Mutating a minibinder against an LprI-like domain protein

The target was a lysozyme inhibitor LprI-like N-terminal domain-containing protein from Alphaproteobacteria: MIFGKKNTMRMLTGILFAALLPAAAAAQDQESACRDAQTQLELNECSARAYQSADGALNDAYKAAMAVVKDWSSDSQDKLRDAQRLWIAYRDKACEIHVYPQSGSITPLLVNECLLKITRDRTTDLESLAQGLGN

The starting design was a 64-residue minibinder: SLYRLIYQFIRLVFEKGASGVLDEFEEKFPEFFSDGFPFDQEPTPEEQEKMMKFLKEKIKKLEQ

The two are predicted to dock like this:
């Protein structure tokens, strides 16, 4: 079973490269779709897809951080899970304010871009936890 | 195009936390922020030109 460590690392590295390439291409395609939009509806739609992609990246970063903190203490995963649940509750409320005092054709774009910003910021924090701050 | 500039502007507003600039946009072009109907129909060429000029100026300032 020791054989698998070196070969598994090489396989995982190769898989990671392949996974990163598709994810980077998808993100670039969504940015291009928004830059080429010809209507407010198209902007609202492409920004929604960009947020969906960012939500996926958040979940991946959370899983990676959970795997790293698992070895820090008997309760470290519970601490991170609790923080993430509170952050999700914050996220679900943080961008609703943009439907007030007025709601118009641009409102979905505002909400989606707000969600995108806070989701990417949390993802960066979780990635930093997983990669550089594991002490 | 107008919608490319709207996209760049809104993205920068949130990246920079520039809510005051978003308020300026709403005050100057309130039709985007009231009732969703107005954008079943495109802005007139005159309206588009005014918006593009505003957005270009604000994007330039935000990128500094």
């Amino acid at each position: 079973m020791i054989f698998g460590k070196k070969n598994t690392m090489r396989m995982l590295t190769g898989i990671l490269f392949a996974a990163l390439l598709p994810a980077a291409a998808a993100a670039q395609d969504q940015e291009s779709a928004c830059r080429d939009a010809q209507t407010q509806l198209e902007l609202n739609e492409c920004s929604a897809r960009a947020y969906q992609s960012a939500d996926g990246a958040l979940n991946d970063a959370y899983k990676a951080a959970m795997a790293v903190v698992k070895d820090w203490s008997s309760d470290s995963q519970d601490k991170l899970r609790d923080a993430q649940r509170l952050w999700i509750a914050y996220r679900d409320k943080a961008c609703e304010i943009h439907v007030y005092p007025q709601s118009g054709s641009i409102t979905p774009l505002l909400v989606n871009e707000c969600l995108l910003k806070i989701t990417r910021d949390r993802t960066t924090d979780l990635e930093s936890l997983a990669q550089g701050l594991g002490n | 195009s107008l919608y490319r500039l709207i996209y760049q502007f809104i993205r920068l507003v949130f990246e920079k936390g520039a809510s005051g600039v978003l308020d300026e946009f709403e005050e100057k072009f309130p039709e985007f922020f009231s009732d969703g109907f107005p954008f079943d129909q495109e802005p007139t060429p005159e309206e588009q030109e005014k918006m593009m000029k505003f957005l270009k100026e604000k994007i330039k300032k935000l990128e500094q």

The target's site combined helical surface, including Glu31, Arg35, Leu43, Ile106, Leu110 and Glu113, with loops at Ala37 to Thr39 and Gln102 to Ser105. The binder faced it with two helices and a long loop. All structures and binding effects here were computed, and none were measured. Each candidate was a mutant of the template, meaning the best binder up to that point.

Candidate 1 was Asp35His, in the binder's loop, where the aspartate grazed target Ser103. With this mutation, the target was predicted to find the binder a looser partner. His35 made a backbone hydrogen bond with target Ser105, so the contacts did not explain the loss.

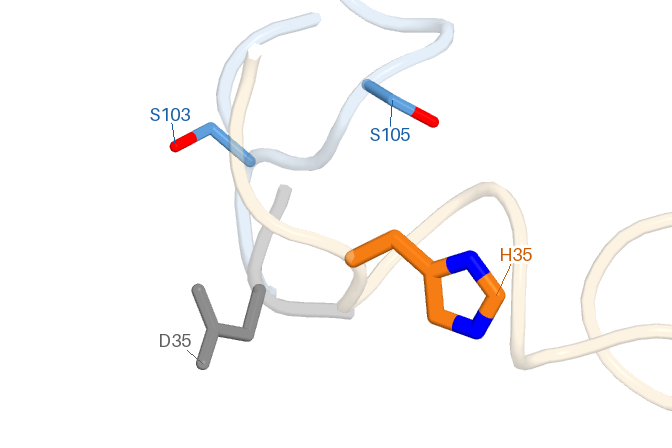
Asp35His beside target Ser103 and Ser105, with the old side chain gray, the new one orange and target residues blue. These views use one predicted model apiece and draw its polar contacts as dashes; some don't hold up in repeat predictions, and the text doesn't count them.

Candidate 2 was Arg4Glu/Ile10Tyr, in the first helix. Arg4 had rested against the similarly charged target Arg35, and Ile10 against target Leu109, Leu110 and Glu113. Predicted binding was far weaker than the template's, with no reliable placement on the target. Tyrosine may have been too bulky, though the two mutations were not separated.

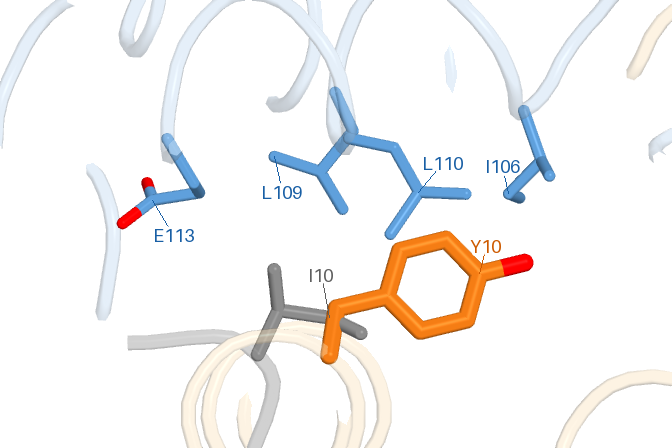
Ile10Tyr with target Ile106, Leu109, Leu110 and Glu113.

Candidate 3 was Tyr3Met/Tyr7Lys/Phe25Tyr. In the first helix, Tyr3 had covered target Gln38, Thr39, Gln40 and Leu43, while Tyr7 hydrogen-bonded to target Glu31 and lay against Cys34, Arg35 and Leu43. The second helix's Phe25 skimmed target Ile106. Binding dropped sharply, per the model, and the complex was uncertain. Losing two well-packed rings was a plausible cause.

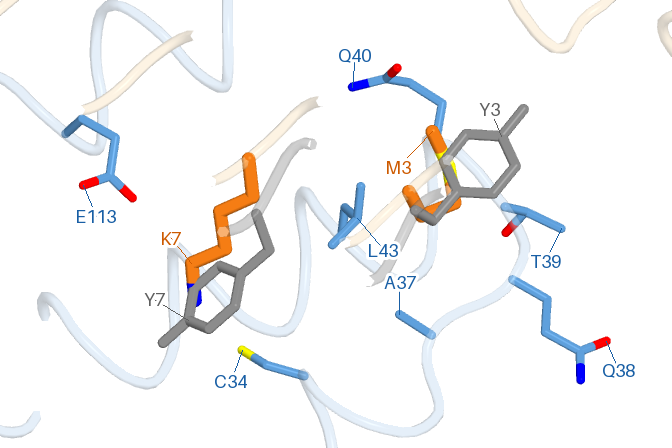
Tyr3Met and Tyr7Lys with target Cys34, Gln38, Thr39, Gln40 and Leu43.

Candidate 4 was Phe14Leu/Phe39Ile. The first helix's Phe14 had nestled among target His98, Leu110, Glu113 and Cys114, and the loop's Phe39 met target Ser105. From what the model said, the pair likely diminished binding greatly. No dependable arrangement emerged. Leucine perhaps underfilled the space at 14, but either mutation could have been responsible.

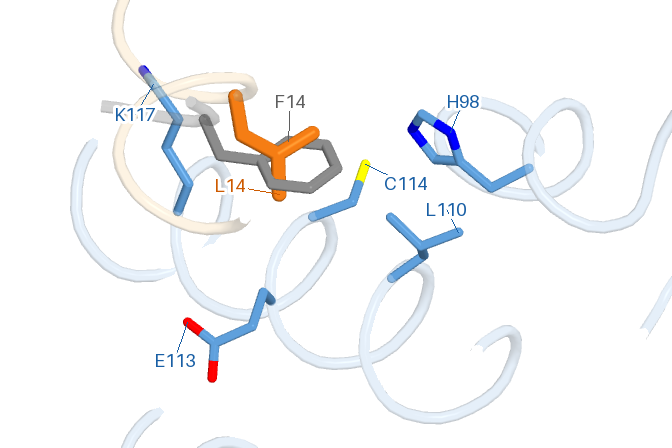
Phe14Leu with target His98, Leu110, Glu113 and Cys114.

Candidate 5 was Phe32Leu/Ser34Asn/Gln41Glu, all in the loop. Phe32 had leaned on target Ile106 and made backbone hydrogen bonds with it and Ser105. Binder Ser34 brushed target Ser103 and Gly104, and binder Gln41 had no lasting contact. Together the mutations raised predicted affinity, and this became the template. Leu32 kept the old contacts, Asn34 reached target Gln102, and Glu41 stayed free. Binder Phe33 and Asp35 gained hydrogen bonds to the backbones of target Gly104 and Ser105 respectively, suggesting a better-seated loop.

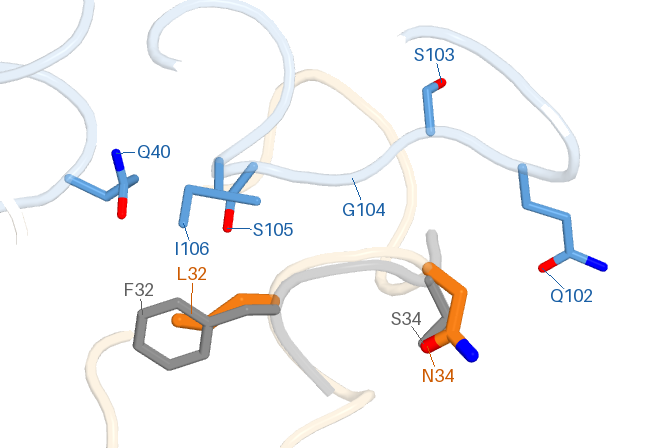
Phe32Leu and Ser34Asn with target Gln102 through Ile106.

Candidate 6 was Phe25Met, replacing the second-helix ring that only just reached target Ile106. Relative to the template, it was predicted to be highly detrimental. Methionine actually packed against that isoleucine, although binder Asp35 lost its packing with target Gly104. These contacts hardly explained so large a loss; the ring may have supported the binder's own fold.

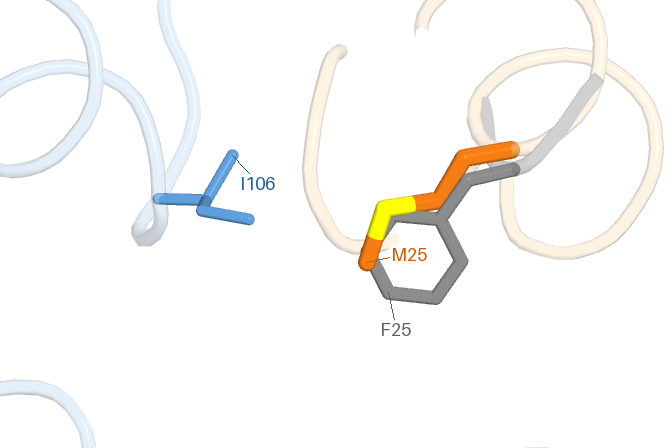
Phe25Met beside target Ile106.

Candidate 7 was Tyr7Val/Phe25Tyr/Phe39His. Tyr7 had engaged target Glu31, Cys34, Arg35 and Leu43, while the phenylalanines lightly touched target Ile106 and Ser105. The target was expected to find this a far looser partner. Its placement was too uncertain to read contacts from. Valine lacks tyrosine's reach and hydroxyl, which may have mattered alongside the other mutations.

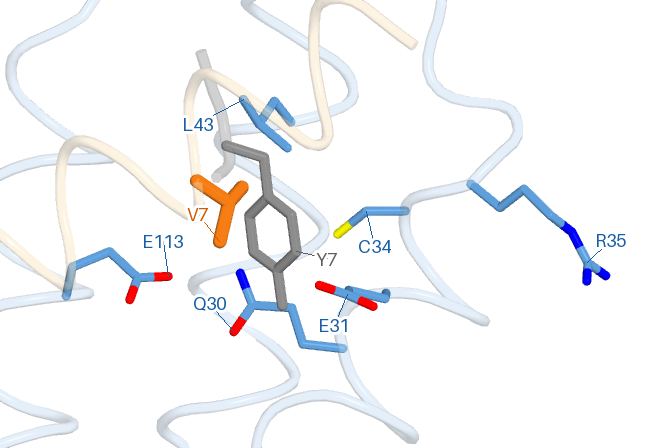
Tyr7Val with target Glu31, Cys34, Arg35 and Leu43.

Candidate 8 was Asn34Ser, restoring the original loop residue where asparagine lay against target Gln102. Its computed binding was weaker than the template's. Serine made only glancing contacts, and the hydrogen bonds that binder Phe33 and Asp35 had gained disappeared. This reversal isolated Asn34 as a contributor to candidate 5, probably through positioning the loop.

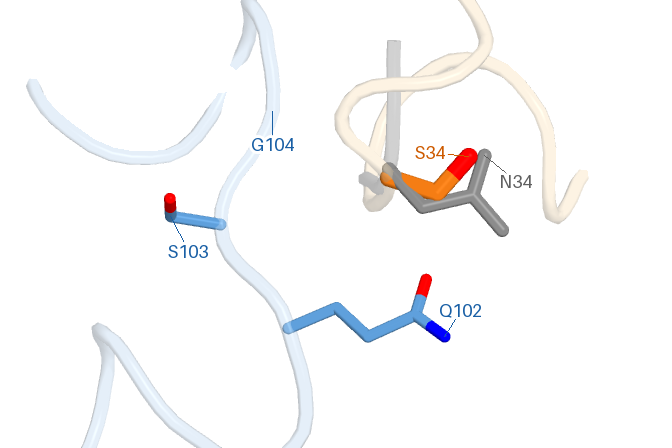
Asn34Ser with target Gln102, Ser103 and Gly104.

Candidate 9 was Ile10Arg, at the first-helix position touching target Leu109, Leu110 and Glu113. Modelled binding fell steeply, leaving no trustworthy complex. Despite the nearby glutamate, a long charged side chain probably suited the two leucines poorly. Together with candidate 2, this suggested a need for something compact and nonpolar.

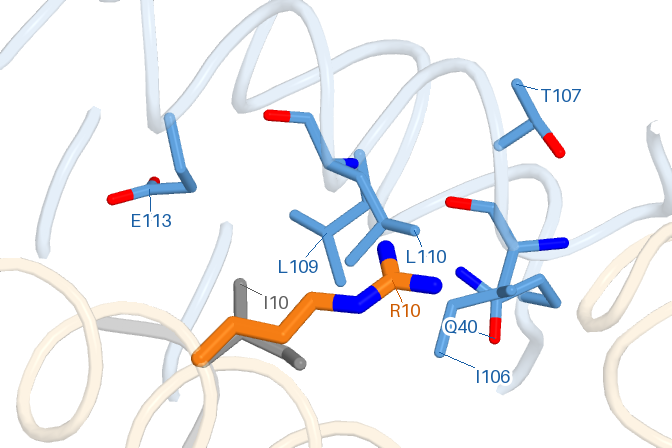
Ile10Arg overlaid on the template's pose, with target Ile106, Leu109, Leu110 and Glu113.

Candidate 10 was Phe33Tyr/Glu42Ala, in the loop. Phe33 had covered target Ile106 and Leu110 and shared a backbone hydrogen bond with Gly104, while binder Glu42 skirted target Thr39 and Gln40. According to the model, the pair likely diminished binding. Tyr33 kept the packing but bonded to target Gln102 instead, and Ala42 made no steady contact. Binder Asn34 and Asp35 lost contacts, suggesting a shifted loop.

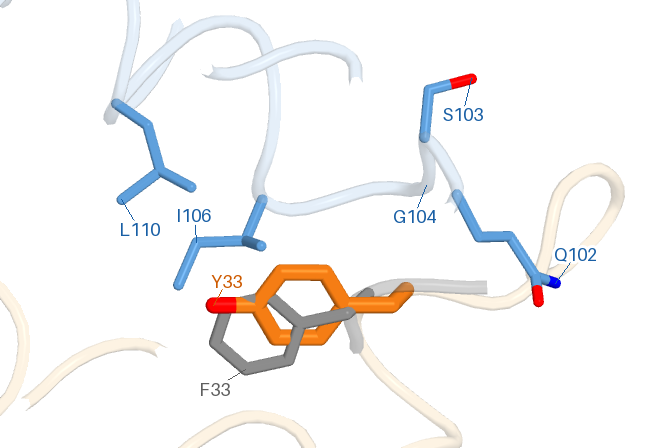
Phe33Tyr with target Gln102, Gly104, Ile106 and Leu110.

Candidate 11 was Phe33Tyr alone, altering the same ring over target Ile106 and Leu110. It lowered predicted affinity. The same loop contacts vanished, and a new salt bridge from binder Glu15 to target Lys117 did not compensate. One added hydroxyl was apparently enough to unsettle the loop.

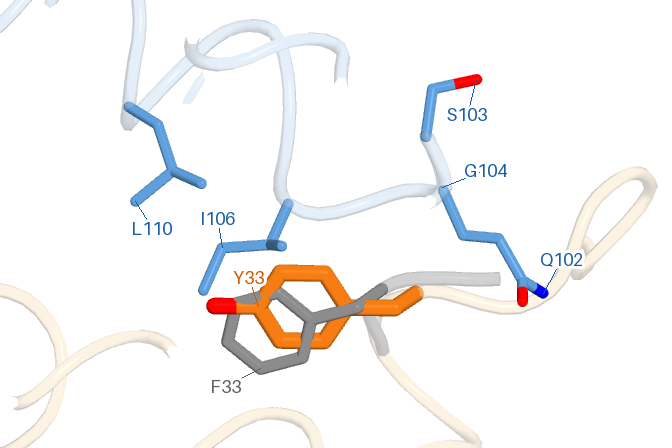
Phe33Tyr with target Gln102, Ser103, Gly104, Ile106 and Leu110.

Candidate 12 was Tyr3Gly, where the first-helix ring had spanned target Gln38 to Gln40 and Leu43. It was computed to be strongly detrimental. Glycine scarcely reached target Ala37 and Leu43, and binder Tyr7 lost its hold on target Glu31 and Arg35. The missing ring and glycine's tendency to loosen helices may both have contributed.

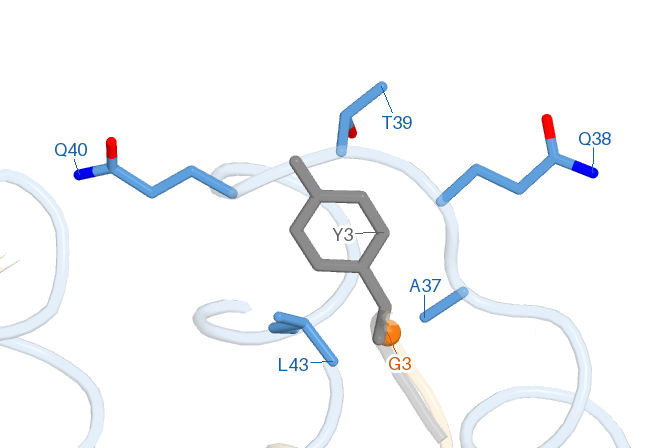
Tyr3Gly with target Ala37 through Gln40 and Leu43.

Candidate 13 was Phe39Ala/Glu42Gln. Both loop residues had made only faint contact, the first with target Ser105 and the second with target Thr39 and Gln40. The target was predicted to find this a tighter partner, and it became the template. Ala39 formed backbone hydrogen bonds with target Gln40 and Leu41 and packed against Leu41 and Ser105. Binder Gln42 bonded to the backbone of target Gln38. Binder Phe37 gained a hydrogen bond to target Ser105 as binder Asp35 let go of it. The small alanine plausibly let the backbones approach, though neither mutation was tested alone.

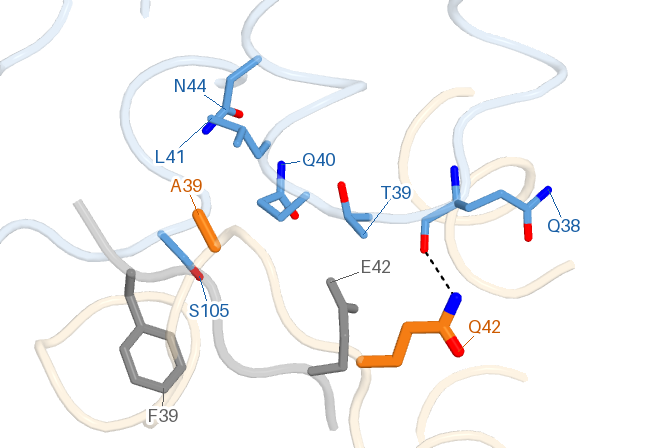
Phe39Ala and Glu42Gln with target Gln38 through Leu41 and Ser105.

Candidate 14 was Leu32Phe/Ala39Asn. Leu32 had made backbone bonds with target Ser105 and Ile106, and Ala39 with target Gln40 and Leu41. This variant's predicted binding was weaker than the template's. Phe32 kept its bonds and also touched target Gln40, but Asn39 retained only packing against target Leu41. The lost backbone pairing seemed the likelier cause.

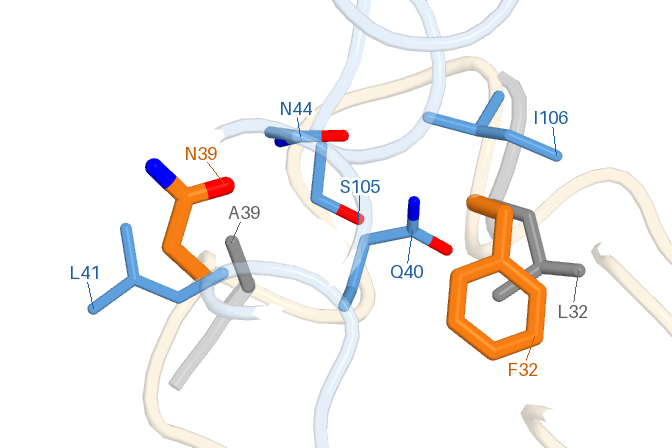
Leu32Phe and Ala39Asn with target Gln40, Leu41, Ser105 and Ile106.

Candidate 15 was Arg4Lys/Phe37Asn. Arg4 now only grazed target Arg35, and the loop's Phe37 hydrogen-bonded through its backbone to target Ser105. Binding held about steady, per the model, and the template stayed. Lys4 remained marginal, while Asn37 kept the backbone bond and added a side-chain bond to the same serine. An extra hydrogen bond may gain little when it merely replaces one with water.

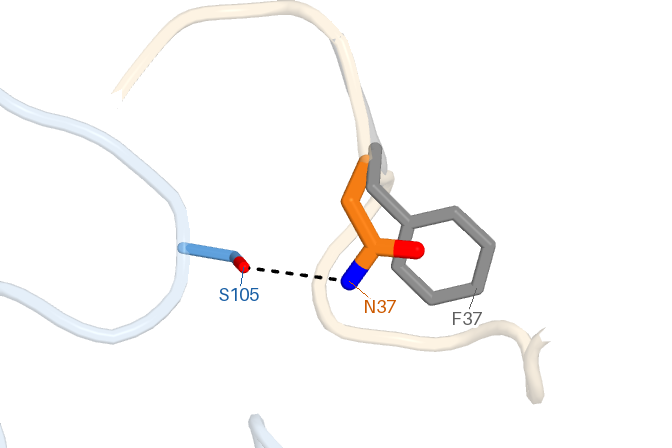
Phe37Asn beside target Ser105.

Candidate 16 was Phe14Gln, replacing the first-helix ring among target His98, Leu110, Glu113 and Cys114. The model indicated that it likely diminished binding. Glutamine retained only the last two contacts, and binder Arg11 stopped packing against target Glu113. A broad aromatic face probably filled this space better.

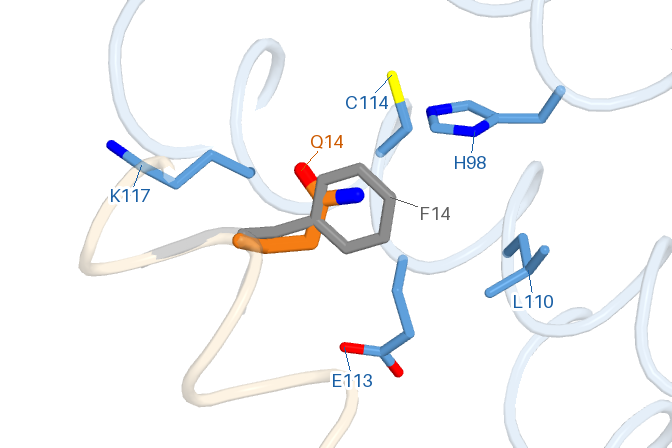
Phe14Gln with target His98, Leu110, Glu113 and Cys114.

Candidate 17 was Phe37Leu, at the loop residue whose backbone bonded to target Ser105. It raised predicted affinity and became the template. Leu37 made the same bond and nothing new, so the contacts left the gain unexplained.

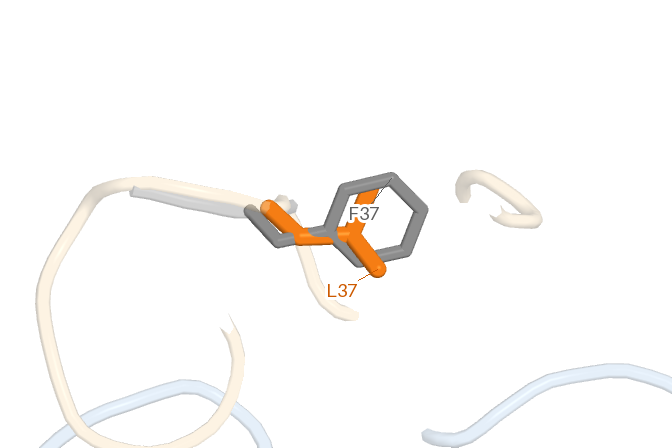
Phe37Leu, with no target residue near enough to draw.

Candidate 18 was Phe33Val, where the loop's ring had rested on target Ile106 and Leu110. Against the template, it was predicted to be very detrimental. Valine made a backbone hydrogen bond with target Gly104 but lost both hydrophobic contacts, presumably because it was too short.

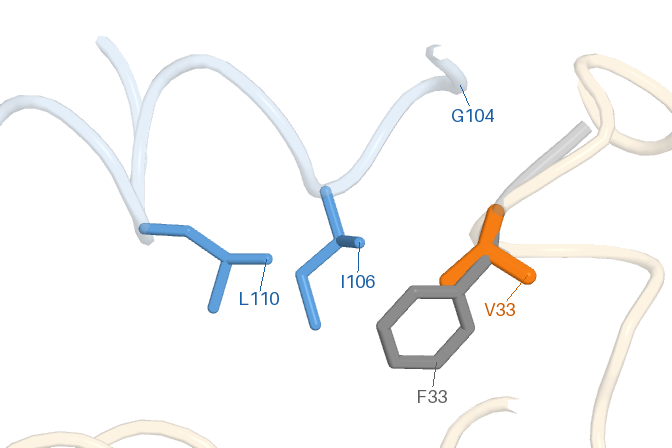
Phe33Val with target Gly104, Ile106 and Leu110.

Candidate 19 was Leu22Val/Asp40Glu. The second helix's Leu22 had met target Leu110, and the loop's Asp40 brushed target Thr39 and Leu41. The target was expected to find this a much looser partner. Val22 still touched target Leu110, Glu40 had no stable contact, and binder Leu37 and Ala39 lost their contacts with target Ser105. Either mutation might have displaced the loop.

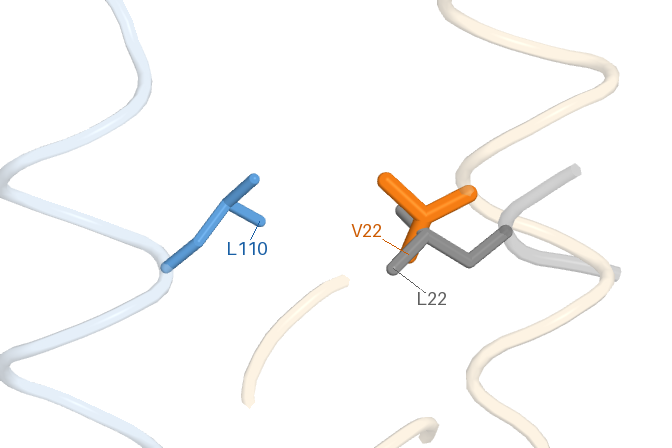
Leu22Val beside target Leu110.

The best design overall was candidate 17: SLYRLIYQFIRLVFEKGASGVLDEFEEKFPELFNDGLPADEQPTPEEQEKMMKFLKEKIKKLEQ

It carried Phe32Leu/Ser34Asn/Phe37Leu/Phe39Ala/Gln41Glu/Glu42Gln, all in the loop. Its interface was confidently modelled, and its predicted binding was far better than the starting design's.

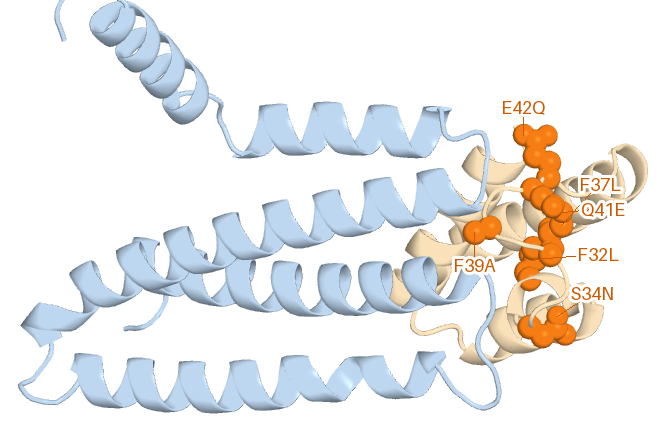
The final complex, with the target pale blue, the binder pale orange and side chains that differ from the start as orange spheres.

For this target, the predictions favored a first helix with aromatic rings at binder positions 3, 7 and 14 and a compact hydrophobe at 10. Binder Arg11, never mutated, formed salt bridges with target Glu31 and Glu113. Binder Leu22 and Phe33 covered the hydrophobic patch around target Leu110, and binder Phe25 was worth keeping despite its slight contact.

In the binder's loop, they favored asparagine at 34, leucine at 37, and alanine at 39 together with glutamine at 42, an arrangement with backbone hydrogen bonds to target Gln40, Leu41, Ser105 and Ile106. They disfavored glycine at binder position 3, arginine at 10, glutamine at 14, methionine at 25, tyrosine or valine at 33, and histidine at 35. A new polar contact was no guarantee of better predicted binding, especially when existing packing was lost.